# Mutating a minibinder against a DUF4440 protein

A tryptophan on a helix is the landmark of this site on a DUF4440 domain-containing protein from Donghicola. Charged and hydrophobic residues surround it, and a strand runs nearby.

Target: MSIEDDRWRDEIEFWLSPSSFCKLRVAKDAVMVLPQARGIVHGADVLSVLGDADRWDQVSFSDEISLEHGDCFVLAYEARAEAEGRVYRALCSSTYCRSGDRWQMIAHHRNALD

Starting 79-residue minibinder: MRYTLEVRVRPEGKHPRAVAMAKNLTLEEAERFAREIREELPEHLPEGDYTVEFDLYEDDPDRPLVVLRASFPLTIRRR

All structures and binding outcomes here are computed, not measured in the lab. Each round mutates the binder and compares it with the template, the best design so far.

## Round 1: Ala20Pro + Lys23Pro

Is this pair an upgrade?

Result: No, a large predicted downgrade, with no reliable pose. Both positions lie on binder strand 2, which pairs with the target's strand. Ala20 touches target Ser60, while Lys23 forms a salt bridge with target Glu13 and backbone hydrogen bonding with Asp57. Proline lacks a backbone NH and probably disrupts the pairing.

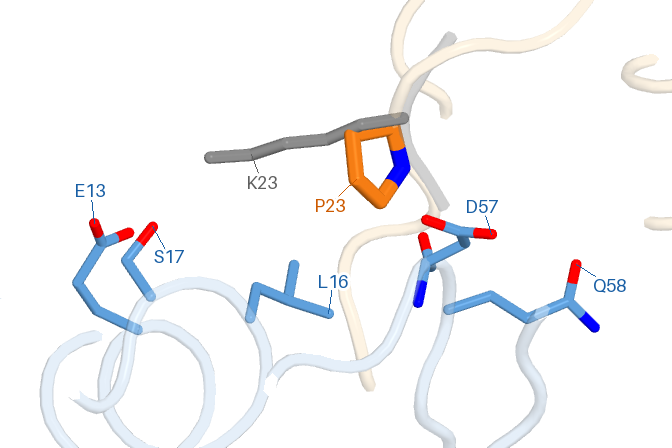
Lys23Pro, laid onto the template's pose near target Glu13, Leu16 and Asp57, with the old side chain gray, the new one orange and target residues blue. These views use one predicted model apiece and draw its polar contacts as dashes; a bond that most other predictions lack is treated as absent in the text.

## Round 2: Glu6Trp + His44Arg

True or false: these mutations strengthen binding.

Result: False; predicted binding gets far weaker, and the binder's placement becomes uncertain. In the template, Glu6 on strand 1 pairs with target Arg9, and His44 on helix 1 rests against target Ser62. Tryptophan cannot replace that salt bridge, though either mutation could be responsible.

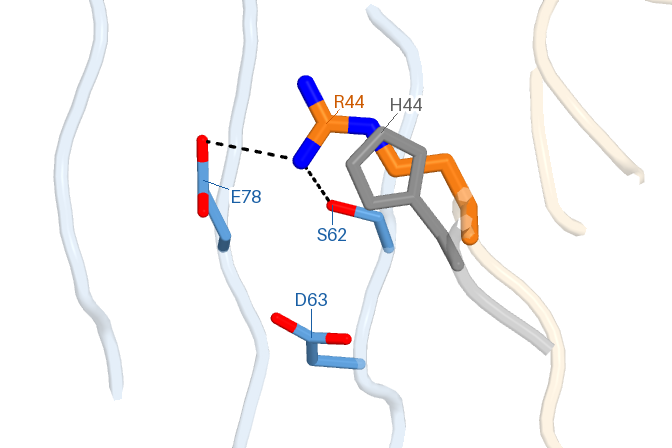
His44Arg beside target Ser62, Asp63 and Glu78.

## Round 3: His15Tyr + Ala20His

True or false: this pair makes a weaker binder.

Result: True, it is predicted to be much weaker, and no dependable complex emerges. The template's loop residue His15 touches target Ser2, and Ala20 sits against target Ser60. A ring at position 20 may crowd the paired strands.

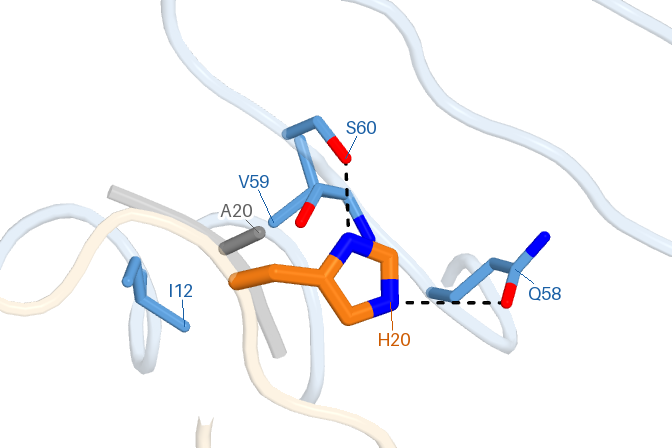
Ala20His near target Gln58, Val59 and Ser60.

## Round 4: Lys23Arg + Glu36Gln

Rate this pair: helps, hurts, or neutral?

Result: It helps in the prediction, and both mutations enter the template. Arg23 keeps lysine's contacts with target Glu13, Leu16 and Asp57, and its guanidinium group offers more donors, fitting a new hydrogen bond to Ser17. On helix 1, Gln36 grazes target Gln58, Arg80 and Glu82, where glutamate had no stable contact. Binder Ala18 also gains contact with target Trp8.

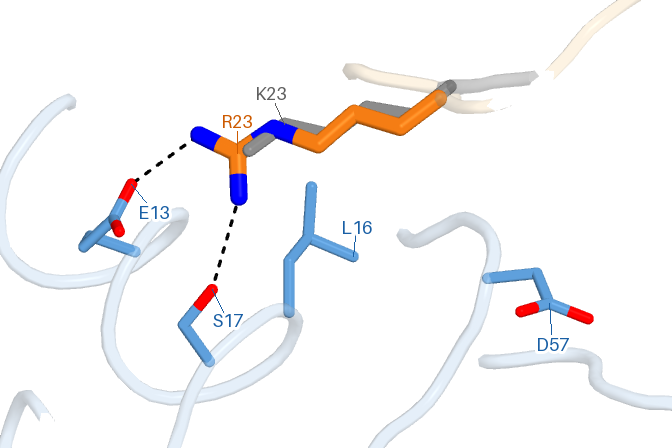
Lys23Arg with target Glu13, Leu16, Ser17 and Asp57.

## Round 5: Glu6Asp + Ala22Tyr

What is the binding consequence of this variant?

Result: Sharply reduced predicted binding, without a trustworthy pose. Aspartate keeps Glu6's charge but may be too short to reach target Arg9. Tyrosine may be too bulky where Ala22, on strand 2, meets target Gln58.

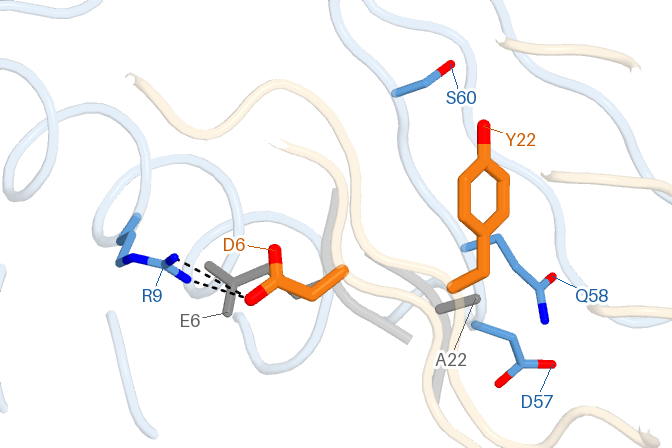
Ala22Tyr and Glu6Asp near target Arg9, Asp57 and Gln58.

## Round 6: Glu6Val + Arg23Glu

Would this be considered an affinity-maturing change?

Result: No, it severely erodes predicted affinity, leaving the docking unresolved. Valine removes the charge facing target Arg9, and glutamate puts a negative charge by target Glu13. Lost salt bridges and repulsion are likely causes.

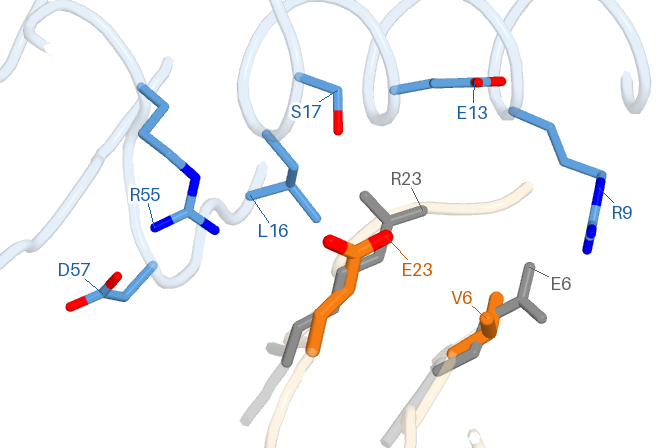
Arg23Glu and Glu6Val near target Arg9, Glu13 and Asp57.

## Round 7: Val19Leu + Phe33Tyr

Is this pair an upgrade?

Result: No, a predicted downgrade. Leu19 on strand 2 retains backbone bonding with target Phe61, and Tyr33 on helix 1 still leans on target Gln58. The contacts do not explain the loss.

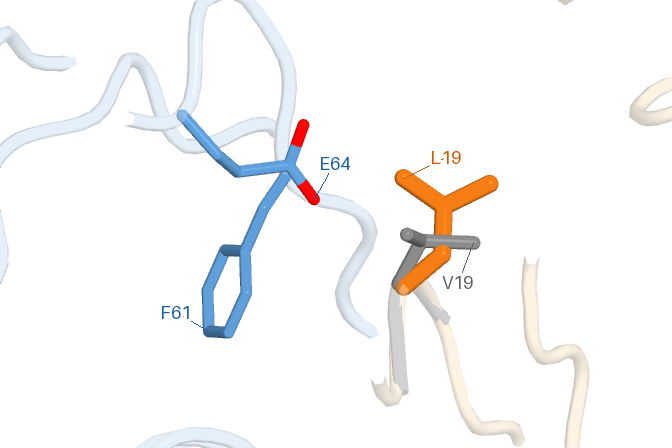
Val19Leu beside target Phe61 and Glu64.

## Round 8: Arg17Met + Ala20Ile

True or false: these mutations strengthen binding.

Result: False; modelled binding falls steeply, and no clear pose remains. Arg17 on strand 2 lies against target Trp8 and pairs with Glu64. Methionine could supply the packing but not the charge, while isoleucine adds bulk by target Ser60.

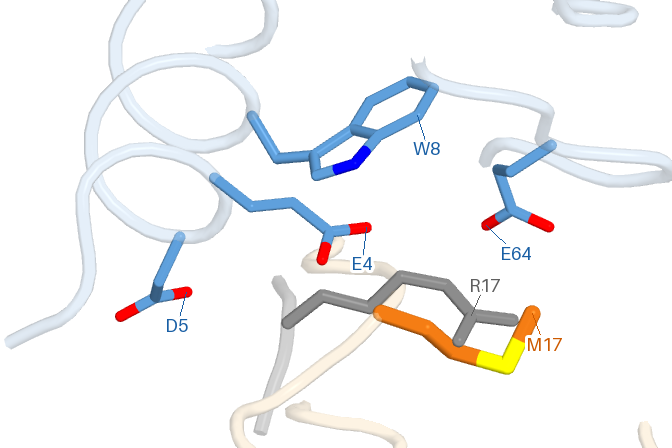
Arg17Met, laid onto the template's pose near target Trp8 and Glu64.

## Round 9: Val19Phe + Leu68Ala

True or false: this pair makes a weaker binder.

Result: True, far weaker by prediction, with the complex poorly defined. Phenylalanine may crowd the spot where Val19 pairs with target Phe61. Leu68 on strand 4 has no lasting target contact, but trimming it could loosen the binder's fold.

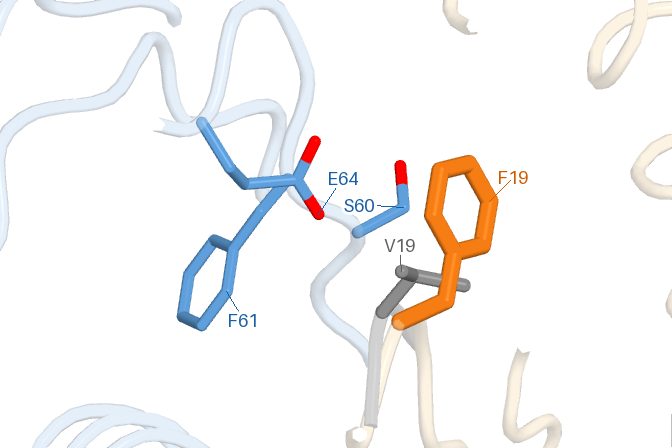
Val19Phe near target Ser60, Phe61 and Glu64.

## Round 10: Val19Thr + Leu25Met

Rate this pair: helps, hurts, or neutral?

Result: It helps predicted binding, and both mutations are carried forward. Threonine keeps valine's branched shape and backbone pairing, while its hydroxyl adds hydrogen bonds to target Glu64 and the Phe61 backbone. Loop position 25 makes no consistent target contact before or after, so Thr19 is the likelier contributor.

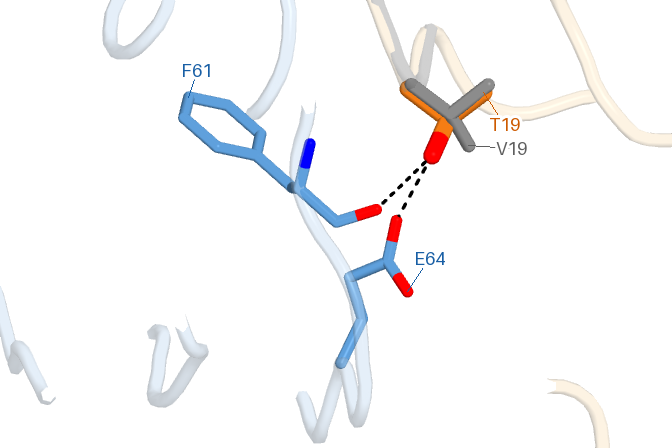
Val19Thr with target Phe61 and Glu64.

## Round 11: Gln36Glu + Ile37Asn

What is the binding consequence of this variant?

Result: Reduced predicted binding. On helix 1, Asn37 hydrogen-bonds to target Ser60, which isoleucine only brushed. However, Glu36 loses glutamine's light contacts, and binder Arg8 loses its packing and salt bridge with target Asp5. The new bond apparently does not compensate.

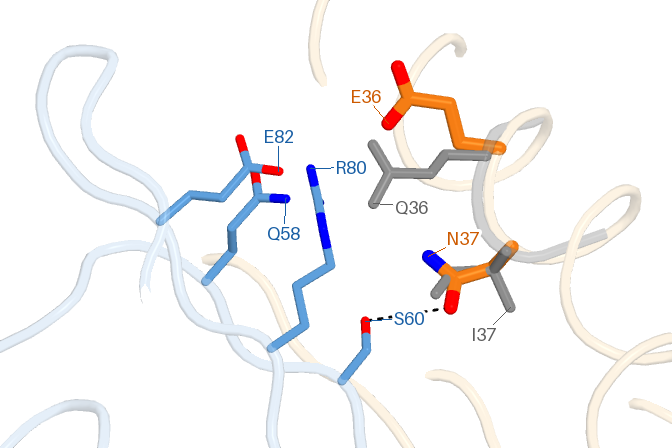
Gln36Glu and Ile37Asn near target Gln58, Ser60, Arg80 and Glu82.

## Round 12: Thr19Val + Phe33Leu

Would this be considered an affinity-maturing change?

Result: No, predicted affinity drops heavily, and the pose becomes unreliable. Valine removes the hydroxyl that bonds to target Phe61 and Glu64. Earlier templates docked with Val19, though, so losing the Phe33 ring against target Gln58 probably matters too.

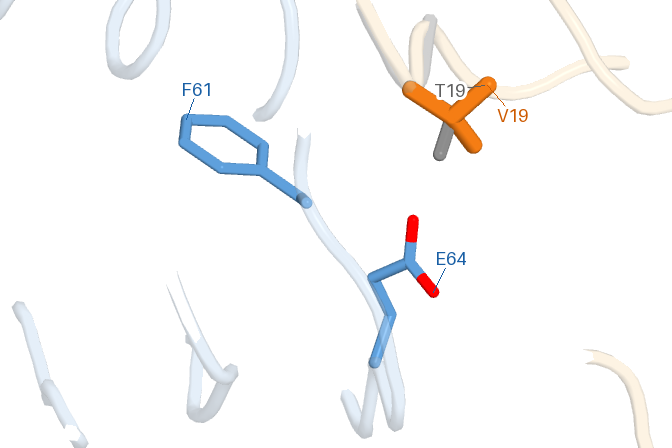
Thr19Val beside target Phe61 and Glu64.

## Round 13: Ala18Gly + Gln36Met

Is this pair an upgrade?

Result: No, a major predicted downgrade, with no convincing placement. Ala18 on strand 2 hydrogen-bonds through the backbone to target Asp5 and touches Trp8 and Arg9. Glycine removes its methyl group and may loosen the strand. Methionine also replaces the polar amide near target Arg80 and Glu82.

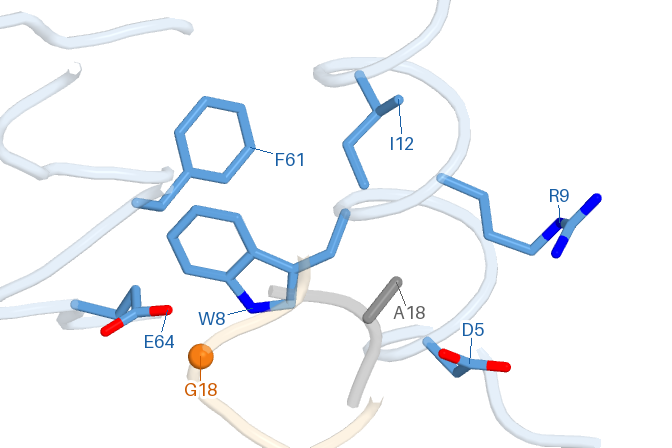
Ala18Gly, laid onto the template's pose near target Asp5, Trp8 and Arg9.

## Round 14: Ala18Val + Ala22Gly

True or false: these mutations strengthen binding.

Result: True, predicted binding improves, and both join the template. Val18 keeps alanine's contacts and also reaches target Ile12, plausibly filling the hydrophobic patch better. Gly22 only skims target Asp57 and Gln58. The gain comes despite binder Arg8 losing its hold on target Asp5, and Arg23 its bond to target Ser17.

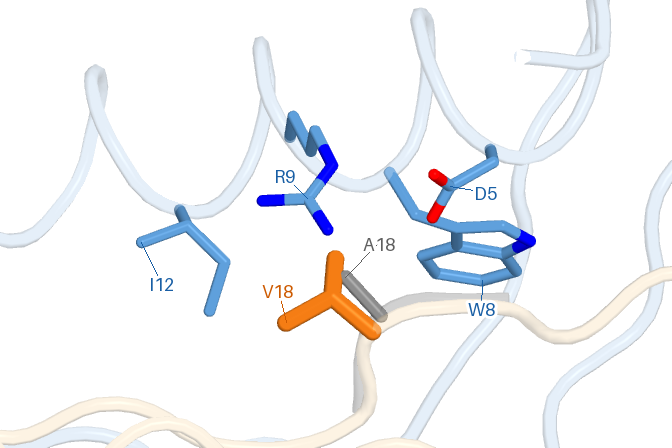
Ala18Val against target Asp5, Trp8, Arg9 and Ile12.

## Round 15: Ala20Arg + Arg32Gly

True or false: this pair makes a weaker binder.

Result: True, it is predicted to be far weaker. Arg20 still touches target Ser60 and adds a hydrogen bond to the Phe61 backbone and a salt bridge with Glu64. But Gly32 gives up the salt bridge to target Glu82 and may destabilize helix 1. New contacts alone do not ensure a better design.

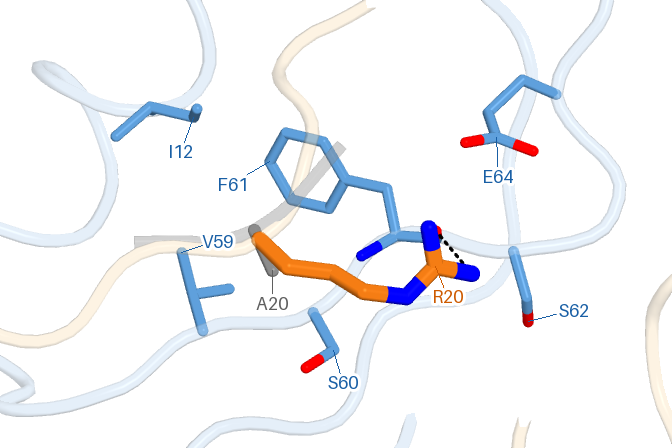
Ala20Arg with target Ser60, Phe61 and Glu64.

## Round 16: Val18Ile + Gly22Ala

Rate this pair: helps, hurts, or neutral?

Result: Neutral in the prediction, so the template stays. Ile18 contacts the same target residues as valine, and Ala22 restores packing against target Gln58. Both positions seem to tolerate an extra carbon, unless the effects cancel.

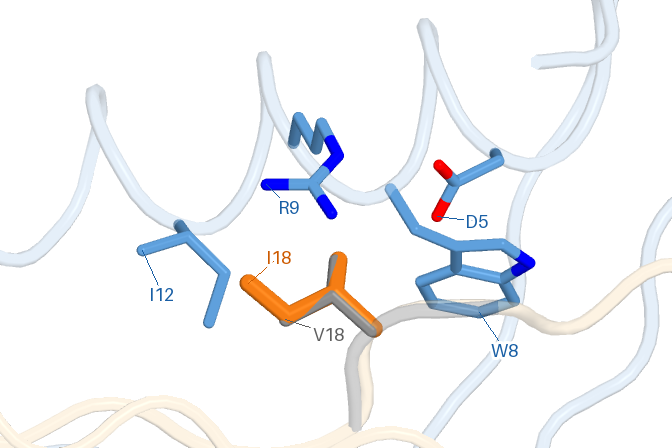
Val18Ile against target Asp5, Trp8, Arg9 and Ile12.

## The final design

The best design is the round 14 variant, carrying Ala18Val + Val19Thr + Ala22Gly + Lys23Arg + Leu25Met + Glu36Gln. Its predicted binding is far better than the starting design's, and its interface is confidently modelled. In this complex, Met25 rests on target Gln58, and Gln36 hydrogen-bonds to target Arg80.

Final sequence: MRYTLEVRVRPEGKHPRVTAMGRNMTLEEAERFARQIREELPEHLPEGDYTVEFDLYEDDPDRPLVVLRASFPLTIRRR

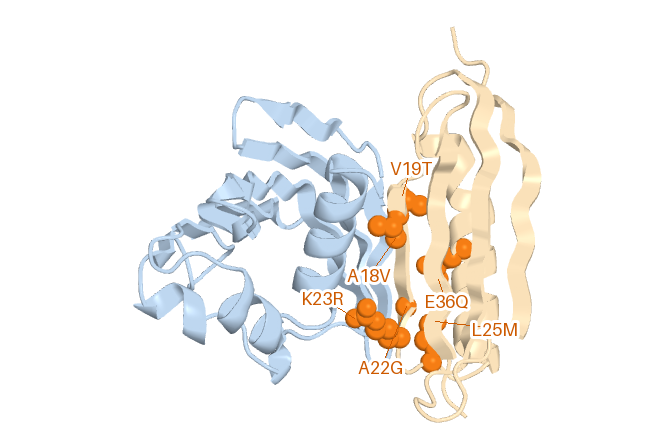
The final complex, with the target pale blue, the binder pale orange and side chains that differ from the start as orange spheres.

## What this target wants

Mutations came in pairs, so single-position preferences are inferences. The predictions favor an intact binder strand 2, with positions 19, 21 and 23 pairing with the backbone of target Phe61, Val59 and Asp57.

Along that strand, they favor valine or isoleucine at 18 against target Trp8 and Ile12, threonine at 19 near target Glu64, and arginine at 23 facing target Glu13. Small residues suit 20 and 22. Met21, never varied, covers target Ile12 and Leu16.

Around this core, the best predictions keep binder Glu6, Arg17 and Arg32 opposite target Arg9, Glu64 and Glu82, respectively, along with binder Phe33 and Gln36. They disfavor proline in strand 2, bulky side chains at 19, 20 or 22, glycine at 18 or 32, and a negative charge at 23.